Minibinder variants against a DUF4652 domain-containing protein

The target was a DUF4652 domain-containing protein from Bacillales: MYKLFYDDTKEEIYQIDPEGKKTVLADSFPSKPEYSPDKRKAIYISPLEWECPGSLYLYDLENGHISELVTPDENQNIPKYAIWLDNKTIALIIGFGAGTTQIGGNVYTINTNEIELKQVTNYSREIQITKLELKHNSLELMGIKYNDDTFNEFVAFNDKIPLDKIN

The starting minibinder had this sequence: SEYEREREFDKFFRREFRNAANQALAESRARGGRNAELFRRLLYELLEPLFAEAEQIAREEGVDRDLFEKLKRRARRAAARRVRRLQ

Folding the sequences together gives this model.
Amino acid sequence: MYKLFYDDTKEEIYQIDPEGKKTVLADSFPSKPEYSPDKRKAIYISPLEWECPGSLYLYDLENGHISELVTPDENQNIPKYAIWLDNKTIALIIGFGAGTTQIGGNVYTINTNEIELKQVTNYSREIQITKLELKHNSLELMGIKYNDDTFNEFVAFNDKIPLDKIN
Amino acid sequence: SEYEREREFDKFFRREFRNAANQALAESRARGGRNAELFRRLLYELLEPLFAEAEQIAREEGVDRDLFEKLKRRARRAAARRVRRLQ
């Protein structure tokens, strides 16, 4: 088994292979890894920085393989947050990565076996989902809603999606 | 949870950083046009009280010191990127 570590001081991800060899995997300020429920896989976003394009990566702890699940698109939409829904399905937030007003985005899912990105929400710009929380029967969405045309003032925004409508 | 605190504190820093950057840009244009060094100076002067305020809030809310320092480093990196884009 490969082991994956997050160094809080350096803000880096490194692996230790079965022979004990250390390899730095991400040194450009990645998110902390999130493990699948069965602990066989992990995901992270690298870089996870304000106004920087980053990608969502999938790491296989059994063999150390890394794949790039979601990359920045041609319109500068980037992954910003991701959690596991089960051992095969990831929910993530994708939104515009430039500037400071679009701090979140809309919700998507991706199946790690079929590698198909599916859009779940289609909020307009004033709603920015920034966090996801998995509950037993639903995916809870948290974020902000701008309440003016200049995108200066906002209030909390919350929504909930039944899991049976996602799968 | 610690993750929830990190996200809330990150939102706070982003908003305050945005306001500081907008103010510094407006002031630098009023005083010197497209002067990246003036913008840099003004932005960092605005960030100092932001960091002091954020540190006080972190203490009051019981936010982990390492998290606060991480977010402060992130804000400084964002500021440097803004300055480079203006040059």

All structures and outcomes were computed rather than measured, with each change judged by how a predictive model rated the interface.

The first design made the change R85M in helix 3 of the binder, where Arg85 only grazed the target's Glu51. It was predicted to bind worse, and the starting sequence remained the parent, the best design so far and the basis for the next. The variant could not be placed reliably on the target, so its contacts offered no explanation.

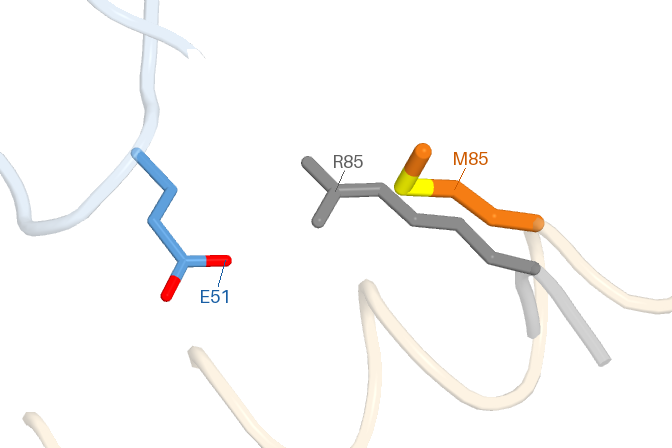
R85M beside target Glu51, with the old side chain in gray, the new one in orange and target residues in blue. These views use one predicted model apiece and draw its polar contacts as dashes; a bond that most other predictions lack is treated as absent in the text.

R14P replaced an arginine in binder helix 1 that lay against the target's Trp50 and Ile103. The predicted effect was strongly negative, and Arg14 was kept. No dependable binding pose emerged. Proline removes both the long side chain and a backbone hydrogen bond donor, so it probably cost the packing and distorted the helix as well.

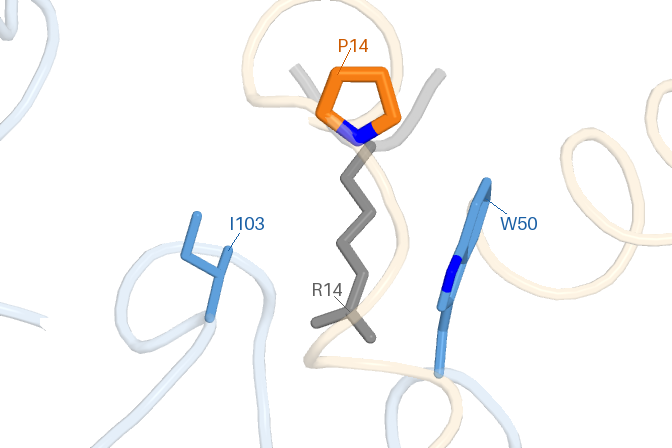
R14P with target Trp50 and Ile103, the variant superimposed on the parent's pose.

Earlier in the same helix, R7L altered a residue that made only glancing contact with target Thr130. This design was predicted to bind better and became the parent. Leu7 settled against Gly143 and Ile144 in a target strand, while binder Arg18 lost its packing against target Thr100. A nonpolar side chain likely suited this patch better than a charged one.

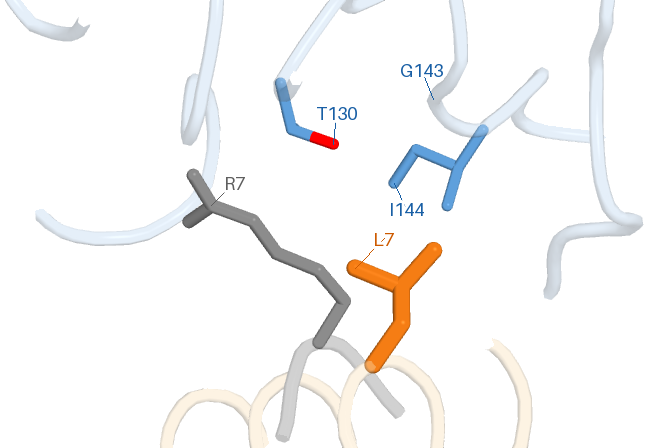
R7L with target Thr130, Gly143 and Ile144, the old binder superimposed on the new pose.

In helix 3, R74K exchanged one positive residue for another. Binder Arg74 had formed a salt bridge with target Glu49 and rested against Trp50. The change was predicted to stabilize the complex and was carried forward with R7L. Lys74 preserved both interactions and added a hydrogen bond to the backbone of target Leu48, suggesting that its compact amino group fitted this loop better than the broad guanidinium.

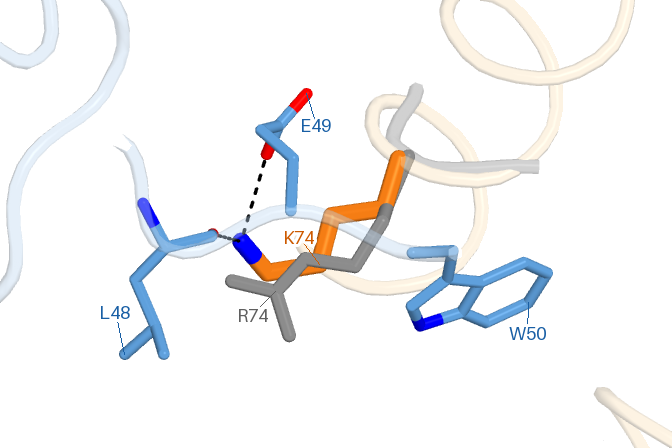
R74K beside target Leu48, Glu49 and Trp50.

R82K made the same exchange farther along helix 3, where Arg82 formed a salt bridge with target Glu51. The predicted effect was negative, so the parent stood. Lys82 scarcely reached Glu51, and binder Phe13 and Ala78 lost their packing against target Trp50. Positive charge alone seemed insufficient here, perhaps because the bridge needed arginine's extra length.

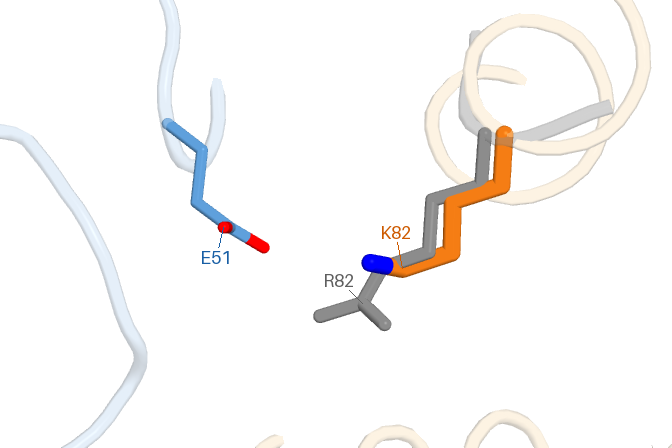
R82K beside target Glu51.

Next came R81K. Binder Arg81 held the target loop through a salt bridge to Glu49 and a hydrogen bond to the Trp50 backbone. The design was predicted to bind far worse and was set aside. Lys81 made neither interaction and merely brushed target Glu51 and Cys52. Arginine's branched tip can engage a carboxylate and a backbone carbonyl together, which lysine apparently could not do from this position.

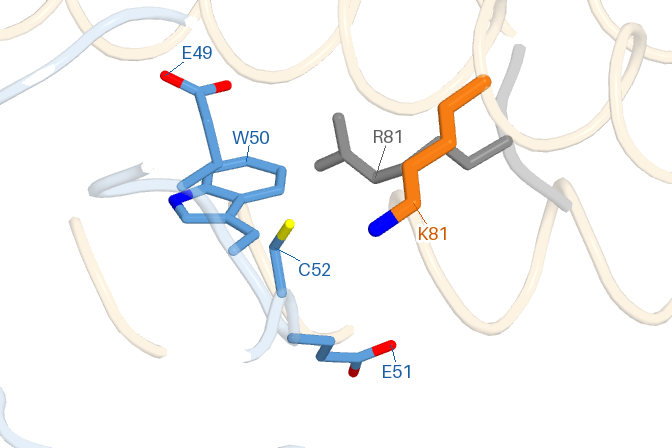
R81K with target Glu49, Trp50, Glu51 and Cys52.

R77F put an aromatic ring in helix 3, where Arg77 formed salt bridges with target Glu11 and Glu49 and leaned on Phe29. It was predicted to destabilize the complex greatly and was not kept. Phe77 still met Phe29, but both bridges were gone, and binder Leu7 came away from target Gly143 and Ile144. Leaving the acidic residues without this polar partner was the likely cost, which new contacts elsewhere did not offset.

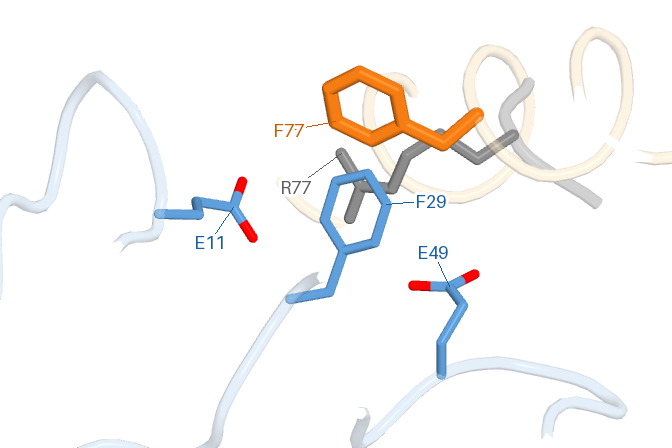
R77F among target Glu11, Phe29 and Glu49.

Back in helix 1, E8P replaced a glutamate that lay against target Phe154. Predicted binding was worse, and Glu8 stayed. Pro8 hardly touched the ring, and binder Glu4 lost contact with target Ala156. Reduced packing, strain from a proline within the helix, or both could have been responsible.

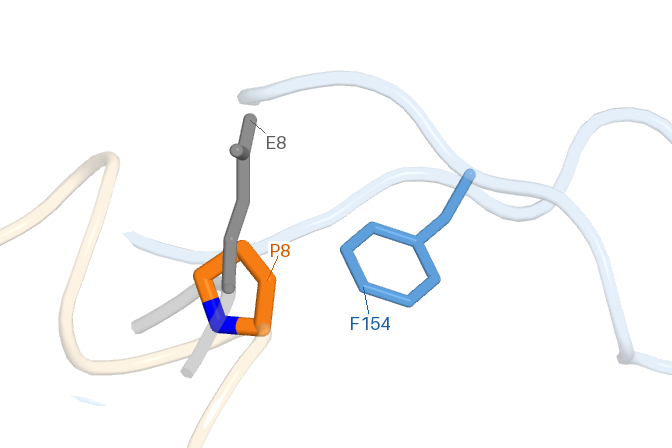
E8P beside target Phe154.

F17Y added a hydroxyl to the helix 1 ring that rested on target Trp50. Predicted binding was essentially unchanged, and the parent retained Phe17. Tyr17 met Trp50 too, although binder Arg14 lost its packing against target Thr100. In this parent, either aromatic ring appeared to serve.

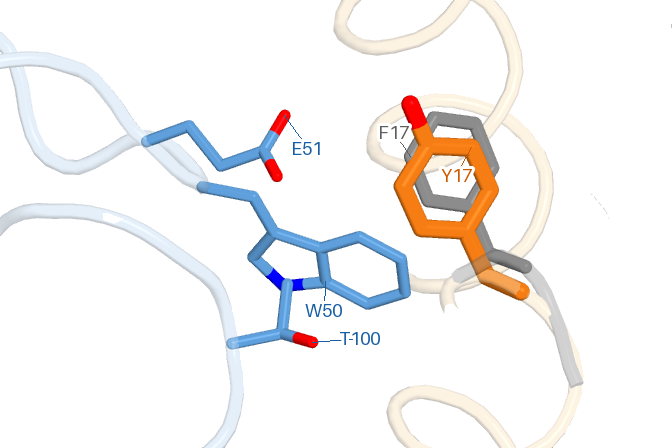
F17Y with target Trp50, Glu51 and Thr100.

K11H changed a helix 1 lysine that hydrogen bonded to target Tyr146 and packed against both Tyr146 and Phe154. The predicted effect was large and positive, making R7L/K11H/R74K the parent. His11 kept the same contacts, and the differences appeared elsewhere. Binder Arg14 and Arg18 gained hydrogen bonds to the backbones of target Thr100 and Thr150, respectively, and binder Phe17 reached Thr100. Binder Glu4 and Leu7 gave up contacts with target Ala156 and Gly143. The compact ring may have fitted the aromatic pair in a way that seated the rest of helix 1 better.

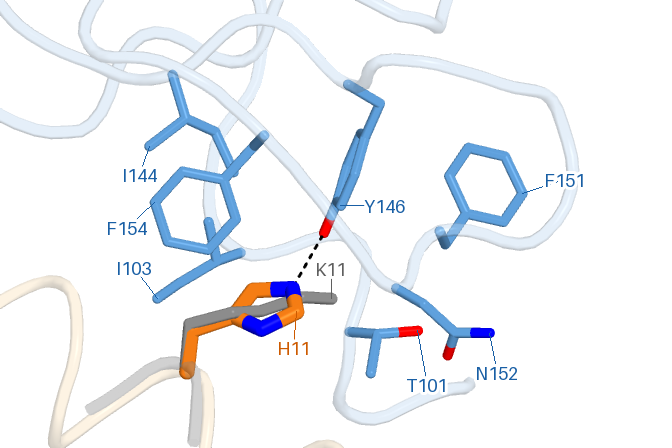
K11H with surrounding target residues, including Ile103, Tyr146, Phe151 and Phe154.

H11R then placed a long, charged side chain where binder His11 met target Tyr146 and Phe154. This design was predicted to bind much worse, so His11 remained. Arg11 maintained those contacts and also reached target Ile103 and the Phe151 backbone. However, binder Arg14 lost its hydrogen bond to the target's Thr100 backbone, and binder Arg18 lost those to Thr101 and Thr150. Since lysine and arginine both trailed histidine, a long positive residue here probably disturbed its neighbors' interactions, whatever it gained itself.

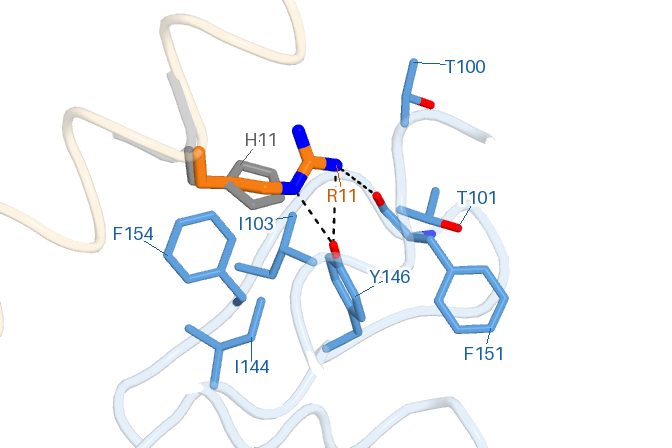
H11R with target residues including Thr100, Ile103, Tyr146, Phe151 and Phe154.

R85M was tried again on the current parent, in which binder Arg85 donated a hydrogen bond to the backbone of target Glu51. The predicted effect was neutral, and the change was not adopted. Met85 had no persistent contact with the target. The bond near the binder's end thus seemed dispensable in this parent, although the same change had been unfavorable in the starting design.

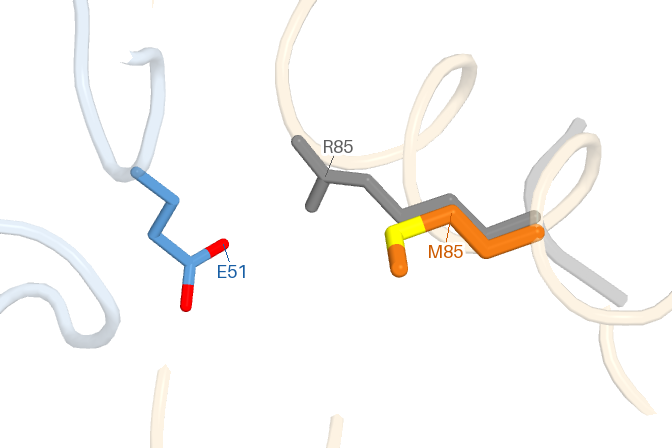
R85M in the R7L/K11H/R74K parent, beside target Glu51.

R77S shortened binder Arg77, which in this parent lay against target Phe29 and formed a salt bridge with Glu49. The change was predicted to destabilize the complex and was dropped. Ser77 hydrogen bonded to Glu49 but no longer packed against Phe29. Phenylalanine had offered packing alone and serine a polar contact alone, so arginine likely did best by combining reach with charge.

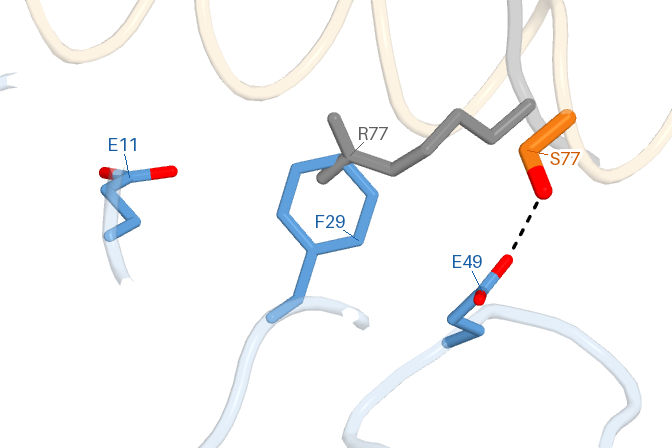
R77S among target Glu11, Phe29 and Glu49.

F17Y was also repeated, now that binder Phe17 touched target Thr100 as well as Trp50. The design was predicted to bind worse, leaving the parent in place. Tyr17 retained both contacts, but binder Arg14 and Arg18 lost their hydrogen bonds to the target backbone at Thr100 and Thr150. Those bonds had arrived with K11H, which may explain why the hydroxyl was tolerated before that change and costly after it.

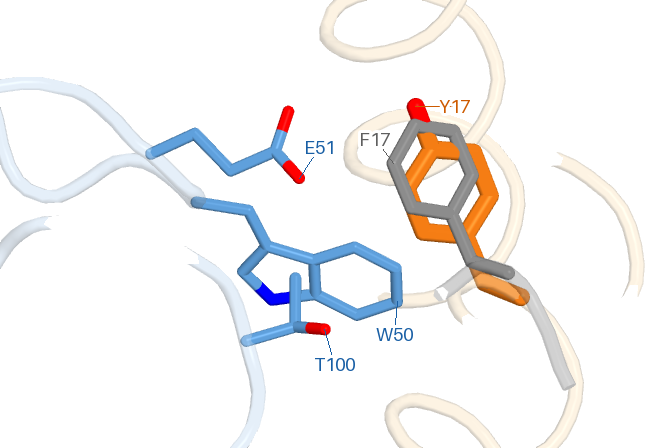
F17Y in the R7L/K11H/R74K parent, with target Trp50, Glu51 and Thr100.

F17K swapped the same ring, with its contacts to target Trp50 and Thr100, for a flexible positive chain. The predicted effect was negative, and Phe17 was retained. Lys17 lay against Trp50 and formed a salt bridge with target Glu51, but it left Thr100, and binder Arg82 lost its own bridge to Glu51. The design seemingly traded one ion pair for another while giving up aromatic packing.

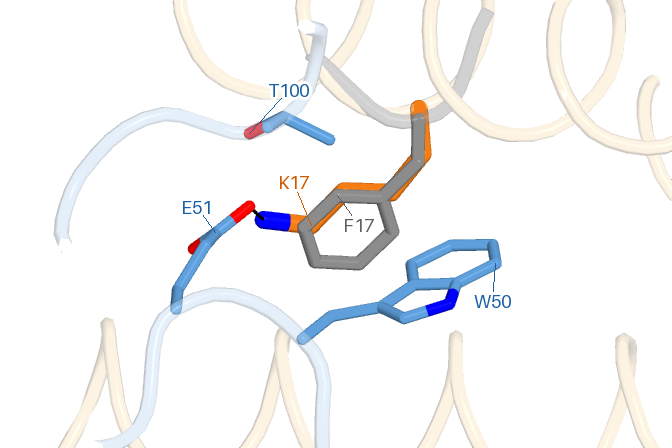
F17K with target Trp50, Glu51 and Thr100.

Near the start of helix 1, Y3E replaced a tyrosine that hydrogen bonded to target Thr130 and rested on Lys131 and Met142. The design was predicted to bind about as well as the parent and was not carried forward. Glu3 formed a salt bridge with Lys131 instead, which plausibly made up for the lost contacts.

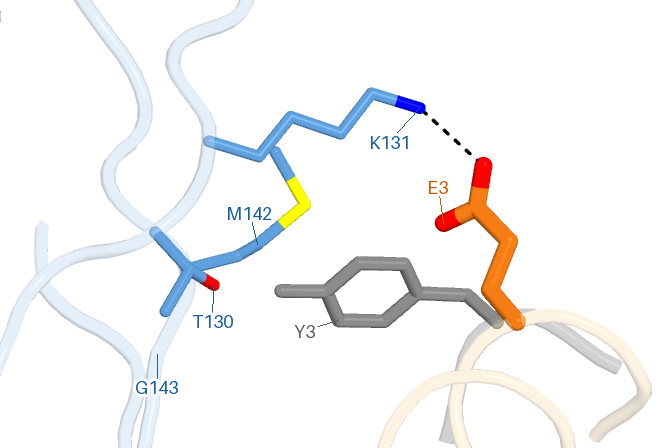
Y3E with target Thr130, Lys131, Met142 and Gly143.

K74H altered the helix 3 lysine that engaged the target's Leu48 backbone, Glu49 and Trp50. It was predicted to destabilize the complex, and Lys74 stayed. His74 packed against Glu49 and Trp50, but a hydrogen bond replaced the salt bridge and the link to Leu48 disappeared. Shorter and mostly uncharged, histidine was probably a poorer match for this acidic loop.

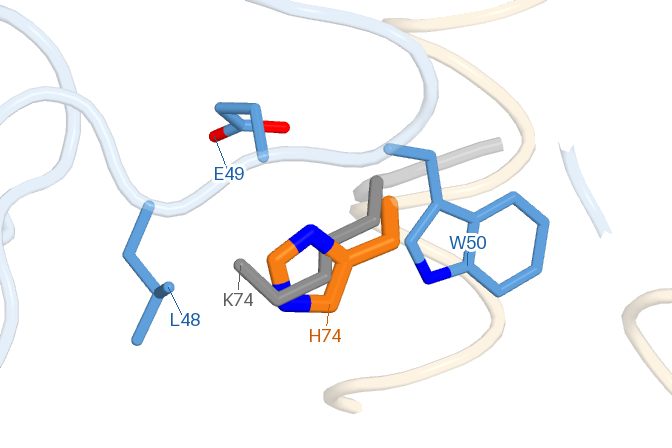
K74H beside target Leu48, Glu49 and Trp50.

The best design overall was R7L/K11H/R74K, which had a confidently modelled interface and was predicted to bind far better than the start. Its sequence was: SEYERELEFDHFFRREFRNAANQALAESRARGGRNAELFRRLLYELLEPLFAEAEQIAREEGVDRDLFEKLKRKARRAAARRVRRLQ

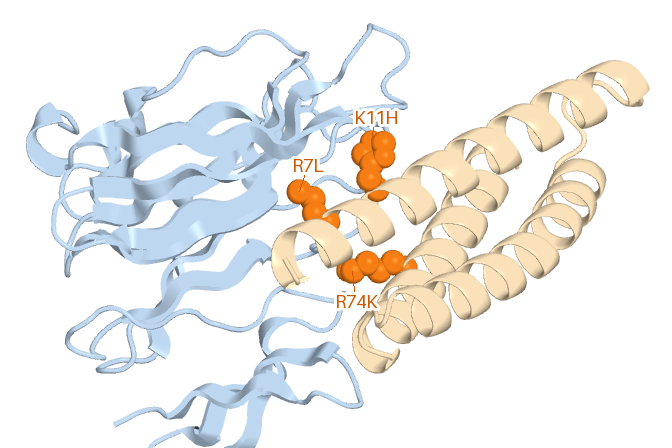
The whole final complex, with the target in pale blue, the binder in pale orange and the side chains changed by R7L/K11H/R74K as orange spheres.

The predictions favored a positively charged helix 3 facing the target's Glu11, Glu49 and Glu51, with the particular side chain mattering as well as its charge. Lysine did best at binder position 74, where it also reached the target backbone, and arginine did best at 77, 81 and 82. On helix 1, they favored nonpolar Leu7 against target Ile144, compact His11 against target Tyr146 and Phe154, and Arg14 and Phe17 around target Trp50 and Thr100. Hydrogen bonds from binder Arg14 and Arg18 to the target's loops accompanied the largest predicted gain.

Binder position 3 tolerated glutamate, and position 85 tolerated methionine in the final parent only. The predictions disfavored proline at binder positions 8 and 14, long positive residues at 11, lysine or (alongside His11) tyrosine at 17, and any change that gave up the salt bridges at 74, 77, 81 or 82.